Engineer: How does an antibody grip a site where greasy loop residues sit beside a helix rich in charged side chains? The target is a DUF1499 domain-containing protein from Verrucomicrobiota, and the binder is an antibody Fv.

Target sequence: MSQTLEPCPNSPNCVSSQSRDPSHQIQPVRFSIASEKAWNTWKELIQAQRNLVTFDADRFHLKATFATPIFRFKDQVTCLLDQESRIIHVRSASNLGYWDLGVNRRRIEHLRSAFDQEIKIQHAH

Starting design: VH: QVQLVQSGAEVKKPGASVKVSCKASGYTFTDYFIHWVRQAPGQGLEWVGWIDPFINNTFYAQKFRGRVTMTRDTSISTAYMELSRLRSDDTAVYYCARGLKEDPAELFAYWGRGTLVTVSS VL: QAVLTQPPSVSGAPGQRVTISCTGSSSNNFGYVSVHWYQQLPGTAPKLLIYGDNIRPSGVPDRFSGSKSGTSASLAITGLQAEDEADYYCQSIDHSLRAHVFGGGTQLTVL

Predicted complex (target, then binder):
Amino acid sequence: MSQTLEPCPNSPNCVSSQSRDPSHQIQPVRFSIASEKAWNTWKELIQAQRNLVTFDADRFHLKATFATPIFRFKDQVTCLLDQESRIIHVRSASNLGYWDLGVNRRRIEHLRSAFDQEIKIQHAH
Amino acid sequence: QVQLVQSGAEVKKPGASVKVSCKASGYTFTDYFIHWVRQAPGQGLEWVGWIDPFINNTFYAQKFRGRVTMTRDTSISTAYMELSRLRSDDTAVYYCARGLKEDPAELFAYWGRGTLVTVSS
Amino acid sequence: QAVLTQPPSVSGAPGQRVTISCTGSSSNNFGYVSVHWYQQLPGTAPKLLIYGDNIRPSGVPDRFSGSKSGTSASLAITGLQAEDEADYYCQSIDHSLRAHVFGGGTQLTVL
């Protein structure tokens, strides 16, 4: 349970870095810095998001919920830190509905891009 | 200050292809989807599809799958829609549109002025 | 088989109030989706008028308002002016079609 994220359902409103199905697949967050620093950076980026409703994290696991008044449903982000592989596994899924307008994939891609930029700025000099 | 500037009118024969451009300014181009919506003369609005310019991901309404291709060039903040195997009932004004910051994918807050595509023999 | 149904036309005199309805189907009851409204003046691109059922973007006069109940949404225009003469479209998403869907449009005439 601590080593895997919940699988994506068959609906198109879920992406996961642990999925082998190309329609759900997304890249994990990879890093070469110390895992604690990477994890703290990732948590801070998620906590800065505008539509965040709930956020709950420990040393290896993270769960965040996003919502907008207009969509009427919530998106849940769950993450798992793999210290040995230097990877943060990610899953983003809508709790209701069927089609998510591409929002779950876009959220994770934006967050991963922001993480990579933050880490690269720290290493550029 | 958000502007979507579209290419000029096109006249095409049946069976040809057309490529319409939409140049964005006044915002970070990759932060928002670009939608394409068409309107045949005297008719209502019809959604064609969208492109997410950040990851180059596209989604097309079922009616247009196999005939439409949406692309972008992030270096010049420009989205494109290409429609192939044109028919006379493809005659329409083709709009590009962008959503709001709060809801970038669900609605159409900013619109180009439209590009008339006329398909006639 | 239109997903969203609007009356083809409505009319009113200057200063009066009109409403334009937008009705979903039994398979699209608006319970999970918001309804948005657009104004299209003759010869121009559509303009976002109301979003999220009842929210007015900046620059839209407060005489325009939206509401939604059950499978029906409504655009209300008070204090009608000549420049309100336009076509009005409702729009939402349809989860089963995986599409943005529009109403057929309503032509408003100011008499």

Analyst: It has to bury nonpolar surface without leaving charges unpaired. Every structure and outcome here is computed, and none has been checked by experiment. Numbering runs sequentially along each chain, with no antibody scheme. Each mutant is compared with the reference, the best design so far.

Engineer: What does light Tyr51Phe do in the framework?

Analyst: It is predicted to be tolerated, and the reference stays. Either ring rests against target Ile70, so the hydroxyl seems dispensable.

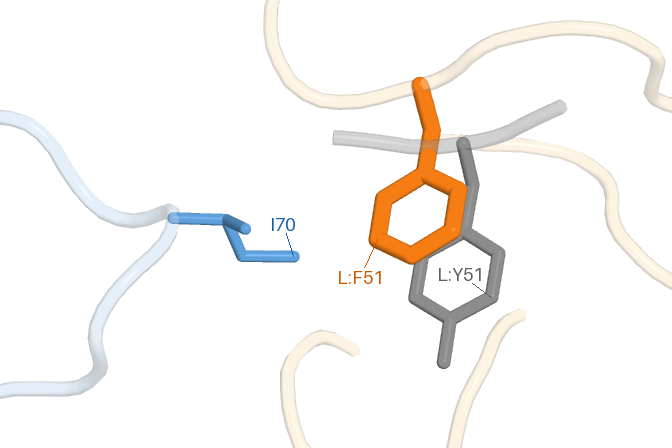
Light Tyr51Phe with target Ile70, showing the old side chain in gray, the new in orange and the target in blue. These views use one predicted model apiece and draw its polar contacts as dashes; some don't hold up in repeat predictions, and the text doesn't count them.

Engineer: And light Tyr32Phe, in CDR-L1?

Analyst: Predicted affinity holds about level, so it isn't kept. Tyrosine grazes target Phe71 and Phe73, while phenylalanine leans on target Leu96, with no evident benefit.

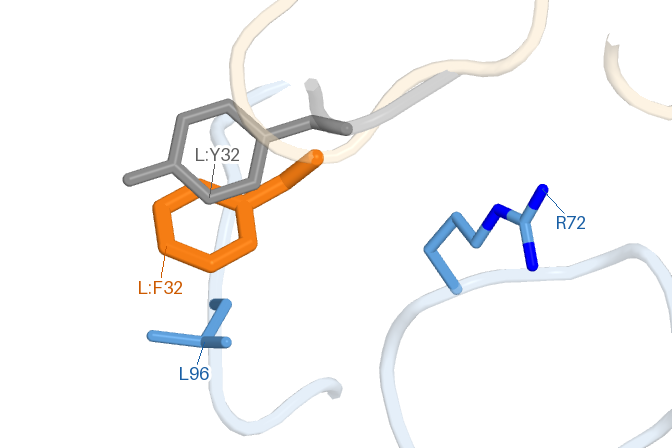
Light Tyr32Phe with target Arg72 and Leu96.

Engineer: What about heavy Phe54Ile, in CDR-H2?

Analyst: The modelled interaction gets weaker. Phenylalanine lies along the target helix at Glu109, His110 and Ser113. The mutant has no reliably predicted binding position, so I can only infer that a smaller, branched side chain covers this surface less well.

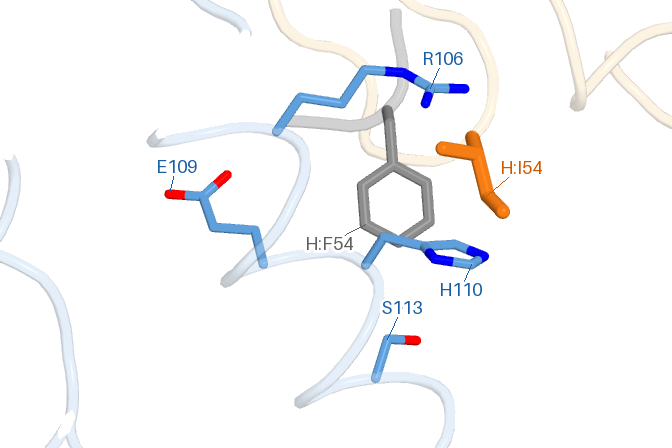
Heavy Phe54Ile with target Arg106, Glu109, His110 and Ser113.

Engineer: How does light Arg98Asn fare in CDR-L3?

Analyst: The modelled interaction is essentially unchanged, and the reference stands. Arginine touches target Pro12, Tyr98 and Trp99, whereas asparagine keeps only Trp99. The extra reach and charge apparently add little.

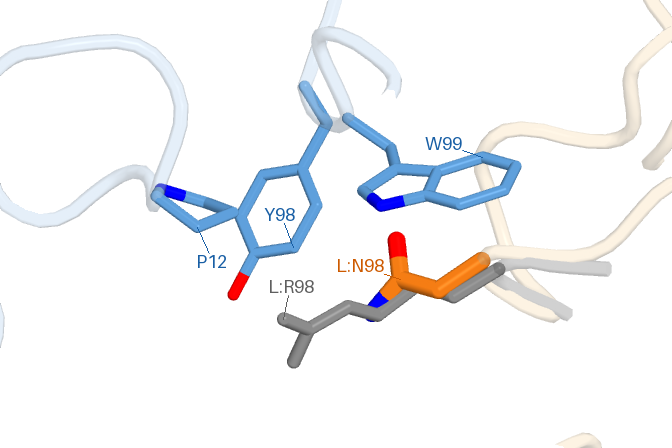
Light Arg98Asn with target Pro12, Tyr98 and Trp99.

Engineer: What happens with heavy Pro104Ile, in CDR-H3?

Analyst: Predicted affinity rises, and this mutant becomes the reference. Proline has no consistent contact with the target, but isoleucine reaches target Arg106. Although charged at its tip, arginine has a hydrocarbon stem that can suit a nonpolar neighbor. The new contact plausibly outweighs light Arg98 losing touch with target Pro12.

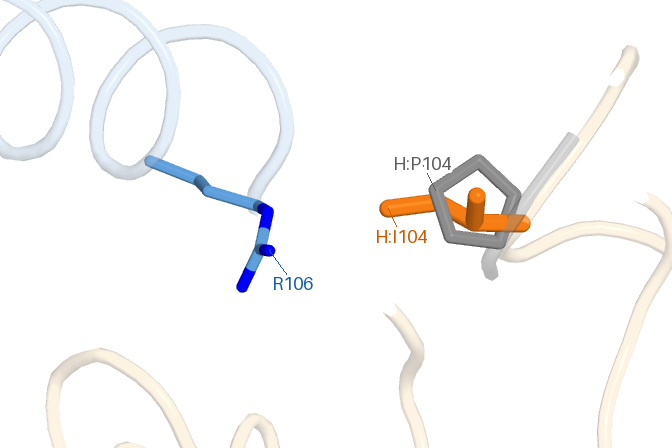
Heavy Pro104Ile with target Arg106.

Engineer: And light Ile93His, in CDR-L3?

Analyst: It is predicted to be tolerated, without replacing the reference. Both side chains sit against target Trp99 and Leu101, so histidine seems to fill the same role. Heavy Glu106 also picks up target Leu101, to no clear advantage.

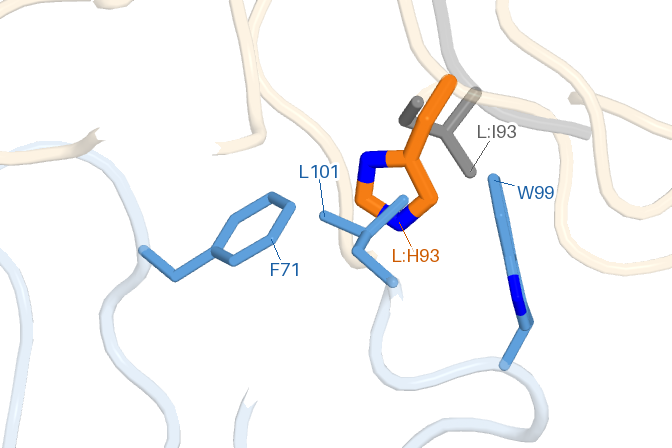
Light Ile93His with target Phe71, Trp99 and Leu101.

Engineer: What does heavy Phe54Asn do in CDR-H2?

Analyst: Predicted affinity falls sharply. In this reference the ring meets target Arg106, His110 and Ser113, while the mutant cannot be placed with confidence. Taken with the isoleucine result, this suggests that a broad ring matters and that a small polar group is an especially poor substitute.

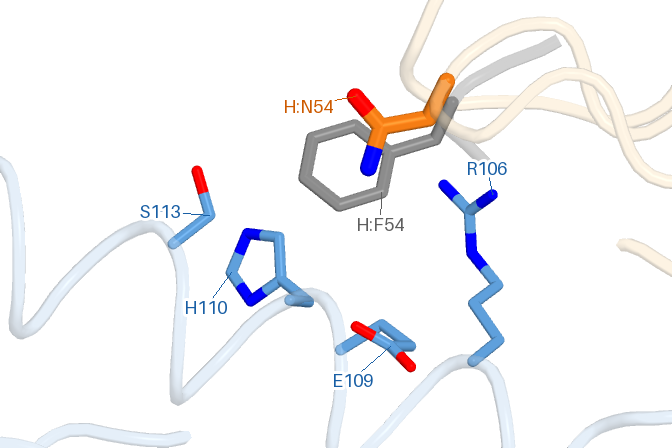
Heavy Phe54Asn, overlaid on the reference pose, with target Arg106, Glu109, His110 and Ser113.

Engineer: How about heavy Ala105Gly, in CDR-H3?

Analyst: That mutation is predicted to be damaging. Alanine's methyl presses on target Leu101, which glycine hardly reaches, and heavy Trp50 also loses that leucine. Heavy Ile104 shifts from target Arg106 to Phe71 and Val103, while light Arg98 regains target Pro12. Lost packing and a looser loop may both contribute.

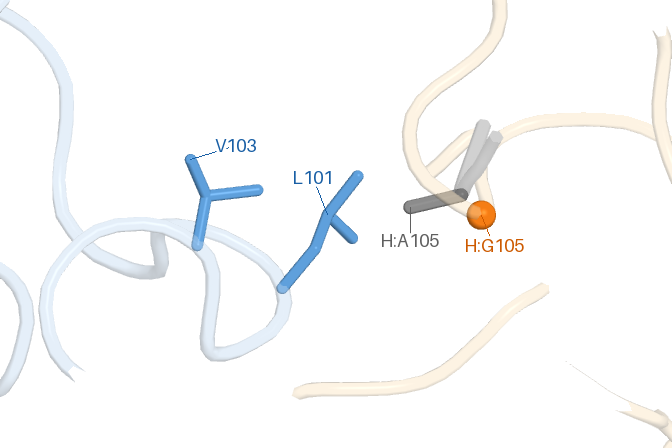
Heavy Ala105Gly with target Leu101 and Val103.

Engineer: What comes of light Arg98Pro, in CDR-L3?

Analyst: The modelled interaction gets stronger, so proline joins heavy Ile104 in the reference. It keeps arginine's contact with target Trp99 but drops target Tyr98, which light His95 also loses. These contacts don't explain the gain. Since asparagine earlier removes the charge without benefit, proline's backbone rigidity is a possible reason.

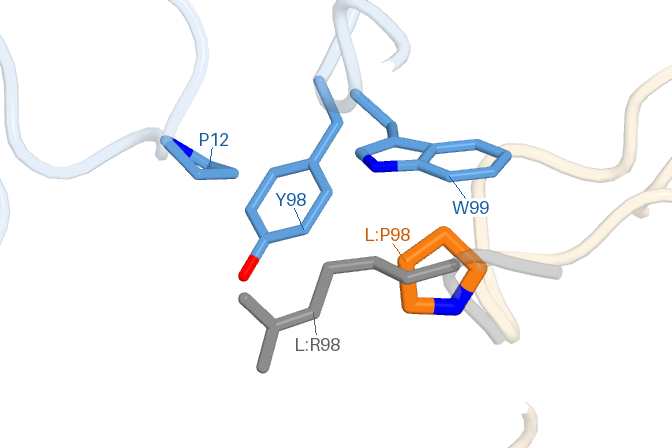
Light Arg98Pro with target Pro12, Tyr98 and Trp99.

Engineer: And heavy Glu106Asn, in CDR-H3?

Analyst: Predicted affinity falls. Glutamate only brushes target Ile70, Phe71 and Leu101 here, while asparagine settles against Phe71 and Leu101. Heavy Phe54 gains target Arg106, light His95 regains target Tyr98, and light Lys68 is no longer near the similarly charged target Arg72. All that looks favorable, so the contacts leave the decline unexplained.

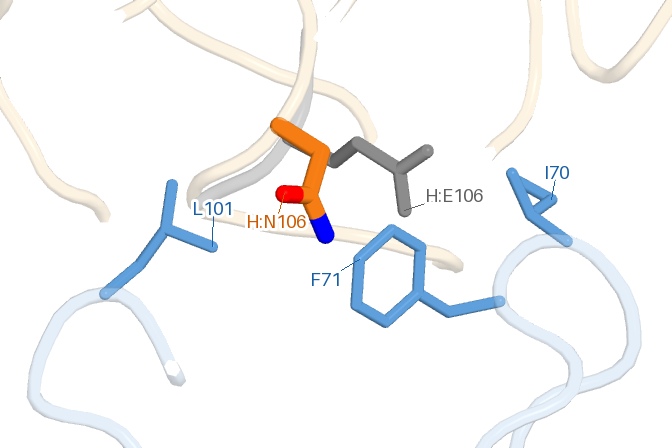
Heavy Glu106Asn with target Ile70, Phe71 and Leu101.

Engineer: What about heavy Phe33Tyr, in CDR-H1?

Analyst: It is predicted to be highly advantageous and is carried into the reference. Phenylalanine lies against target Arg106, whereas tyrosine rests on target Leu101 and hydrogen-bonds to its backbone. The added hydroxyl probably anchors the ring to that loop, since even a greasy residue offers polar backbone atoms. Heavy Ile55 also gains target Arg106, and light His95 recovers target Tyr98.

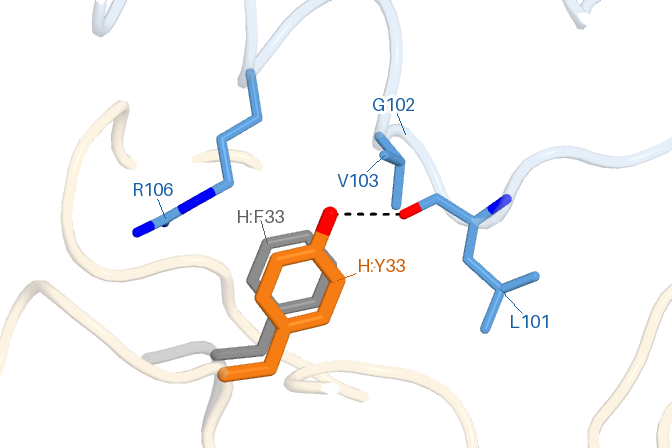
Heavy Phe33Tyr with target Leu101, Gly102, Val103 and Arg106.

Engineer: How does heavy Asp52Lys fare in CDR-H2?

Analyst: The modelled interaction gets much weaker. Aspartate nestles against target Arg106 and forms a salt bridge with it. No trustworthy arrangement emerges for the mutant, but reversing the charge likely turns attraction into repulsion.

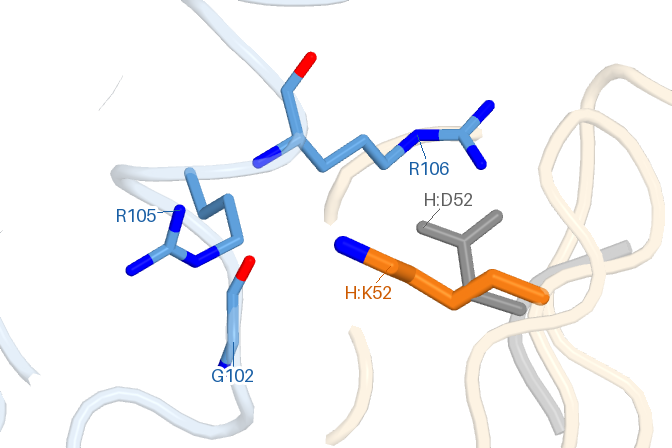
Heavy Asp52Lys, overlaid on the reference pose, with target Gly102, Arg105 and Arg106.

Engineer: And light Ser34Leu, in CDR-L1?

Analyst: Predicted affinity hardly moves, so serine stays. Its hydrogen bond to the backbone of target Ile70 gives way to leucine packing against target Ile70 and Arg72, apparently an even trade. Heavy Asp103 also takes over from heavy Glu106 at target Phe71.

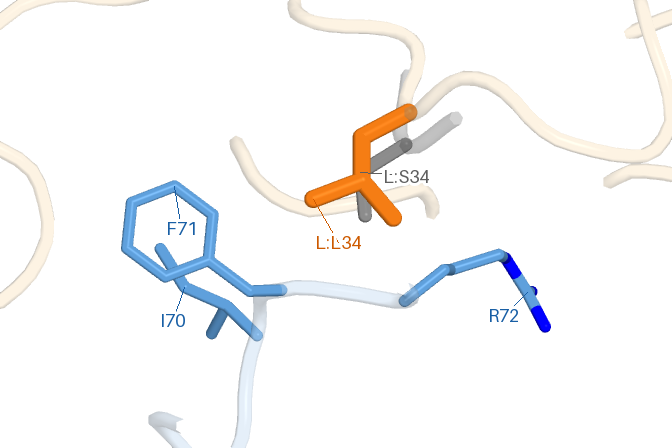
Light Ser34Leu with target Ile70, Phe71 and Arg72.

Engineer: What does heavy Asp103Tyr do in CDR-H3?

Analyst: It is predicted to be damaging. Aspartate contacts target Ile70, while tyrosine meets target Pro69 instead. Light Ser34 loses its hydrogen bond to target Ile70, light Tyr51 its packing there, and heavy Glu106 its contact with target Phe71. The bulky ring may push its neighbors off this loop, and a new salt bridge between heavy Glu102 and target Arg50 doesn't appear to compensate.

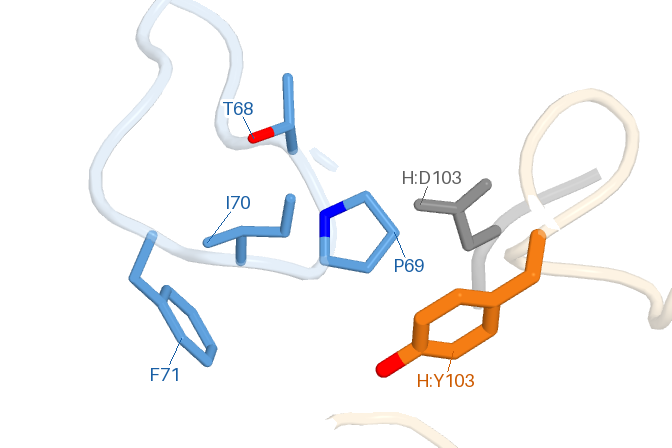
Heavy Asp103Tyr with target Thr68, Pro69, Ile70 and Phe71.

Engineer: How about light Tyr32Glu, in CDR-L1?

Analyst: The modelled interaction stays much the same, and the reference is retained. Tyrosine now skims target Arg72 and Phe73. Glutamate only skims Arg72 and forms no salt bridge despite the opposite charge. As with phenylalanine, the result suggests a peripheral position.

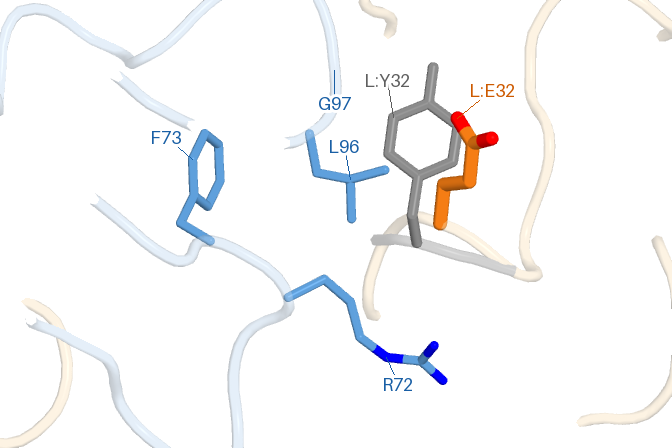
Light Tyr32Glu with target Arg72, Phe73, Leu96 and Gly97.

Engineer: What happens with heavy Ile55Gln, in CDR-H2?

Analyst: Predicted affinity falls steeply. Isoleucine lies across target Arg105, Arg106 and Glu109, while the mutant's placement is uncertain. A polar amide might seem suited to those charged residues, but their hydrocarbon stems probably call for a nonpolar partner.

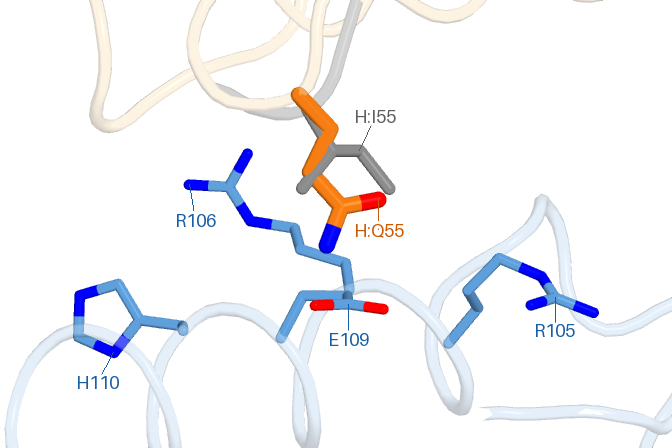
Heavy Ile55Gln, overlaid on the reference pose, with target Arg105, Arg106, Glu109 and His110.

Engineer: Which design comes out best overall?

Analyst: The one carrying heavy Pro104Ile, light Arg98Pro and heavy Phe33Tyr. Its interface is confidently predicted, and its modelled interaction is far stronger than the starting design's.

Final design: VH: QVQLVQSGAEVKKPGASVKVSCKASGYTFTDYYIHWVRQAPGQGLEWVGWIDPFINNTFYAQKFRGRVTMTRDTSISTAYMELSRLRSDDTAVYYCARGLKEDIAELFAYWGRGTLVTVSS VL: QAVLTQPPSVSGAPGQRVTISCTGSSSNNFGYVSVHWYQQLPGTAPKLLIYGDNIRPSGVPDRFSGSKSGTSASLAITGLQAEDEADYYCQSIDHSLPAHVFGGGTQLTVL

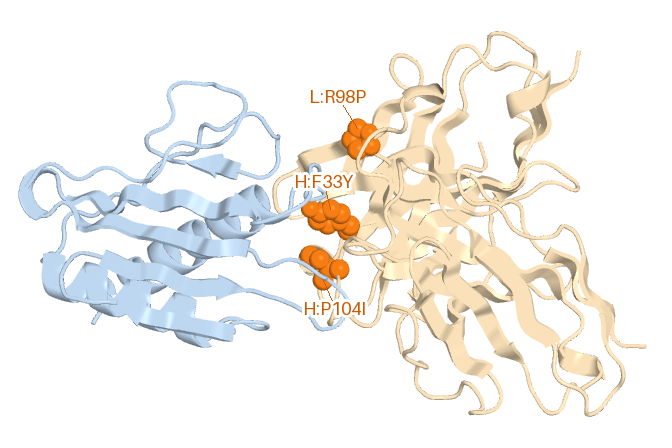
The whole final complex, with the target in pale blue, the binder in pale orange and side chains that differ from the start as orange spheres.

Engineer: So what does this target want from a binder?

Analyst: At the helix, the predictions favor a negative charge at heavy 52 to pair with target Arg106, supported by an aromatic ring at heavy 54 and nonpolar side chains such as isoleucine at heavy 55 and 104.

Around target Trp99 and Leu101, they favor a hydrogen-bonding tyrosine at heavy 33, alanine over glycine at heavy 105, and proline at light 98. Heavy Trp47, Trp50 and Phe59 and light His95 and His100 also line this patch, though no mutant tests them. Near target Ile70 and Phe71, they favor keeping heavy Asp103 and Glu106, while light 32, 34, 51 and 93 accept the substitutions tried without gain.

They argue against reversing the charge at heavy 52, losing the ring at heavy 54, putting a polar amide at heavy 55 or adding a bulky ring at heavy 103. Extra contacts alone are no assurance of higher predicted affinity.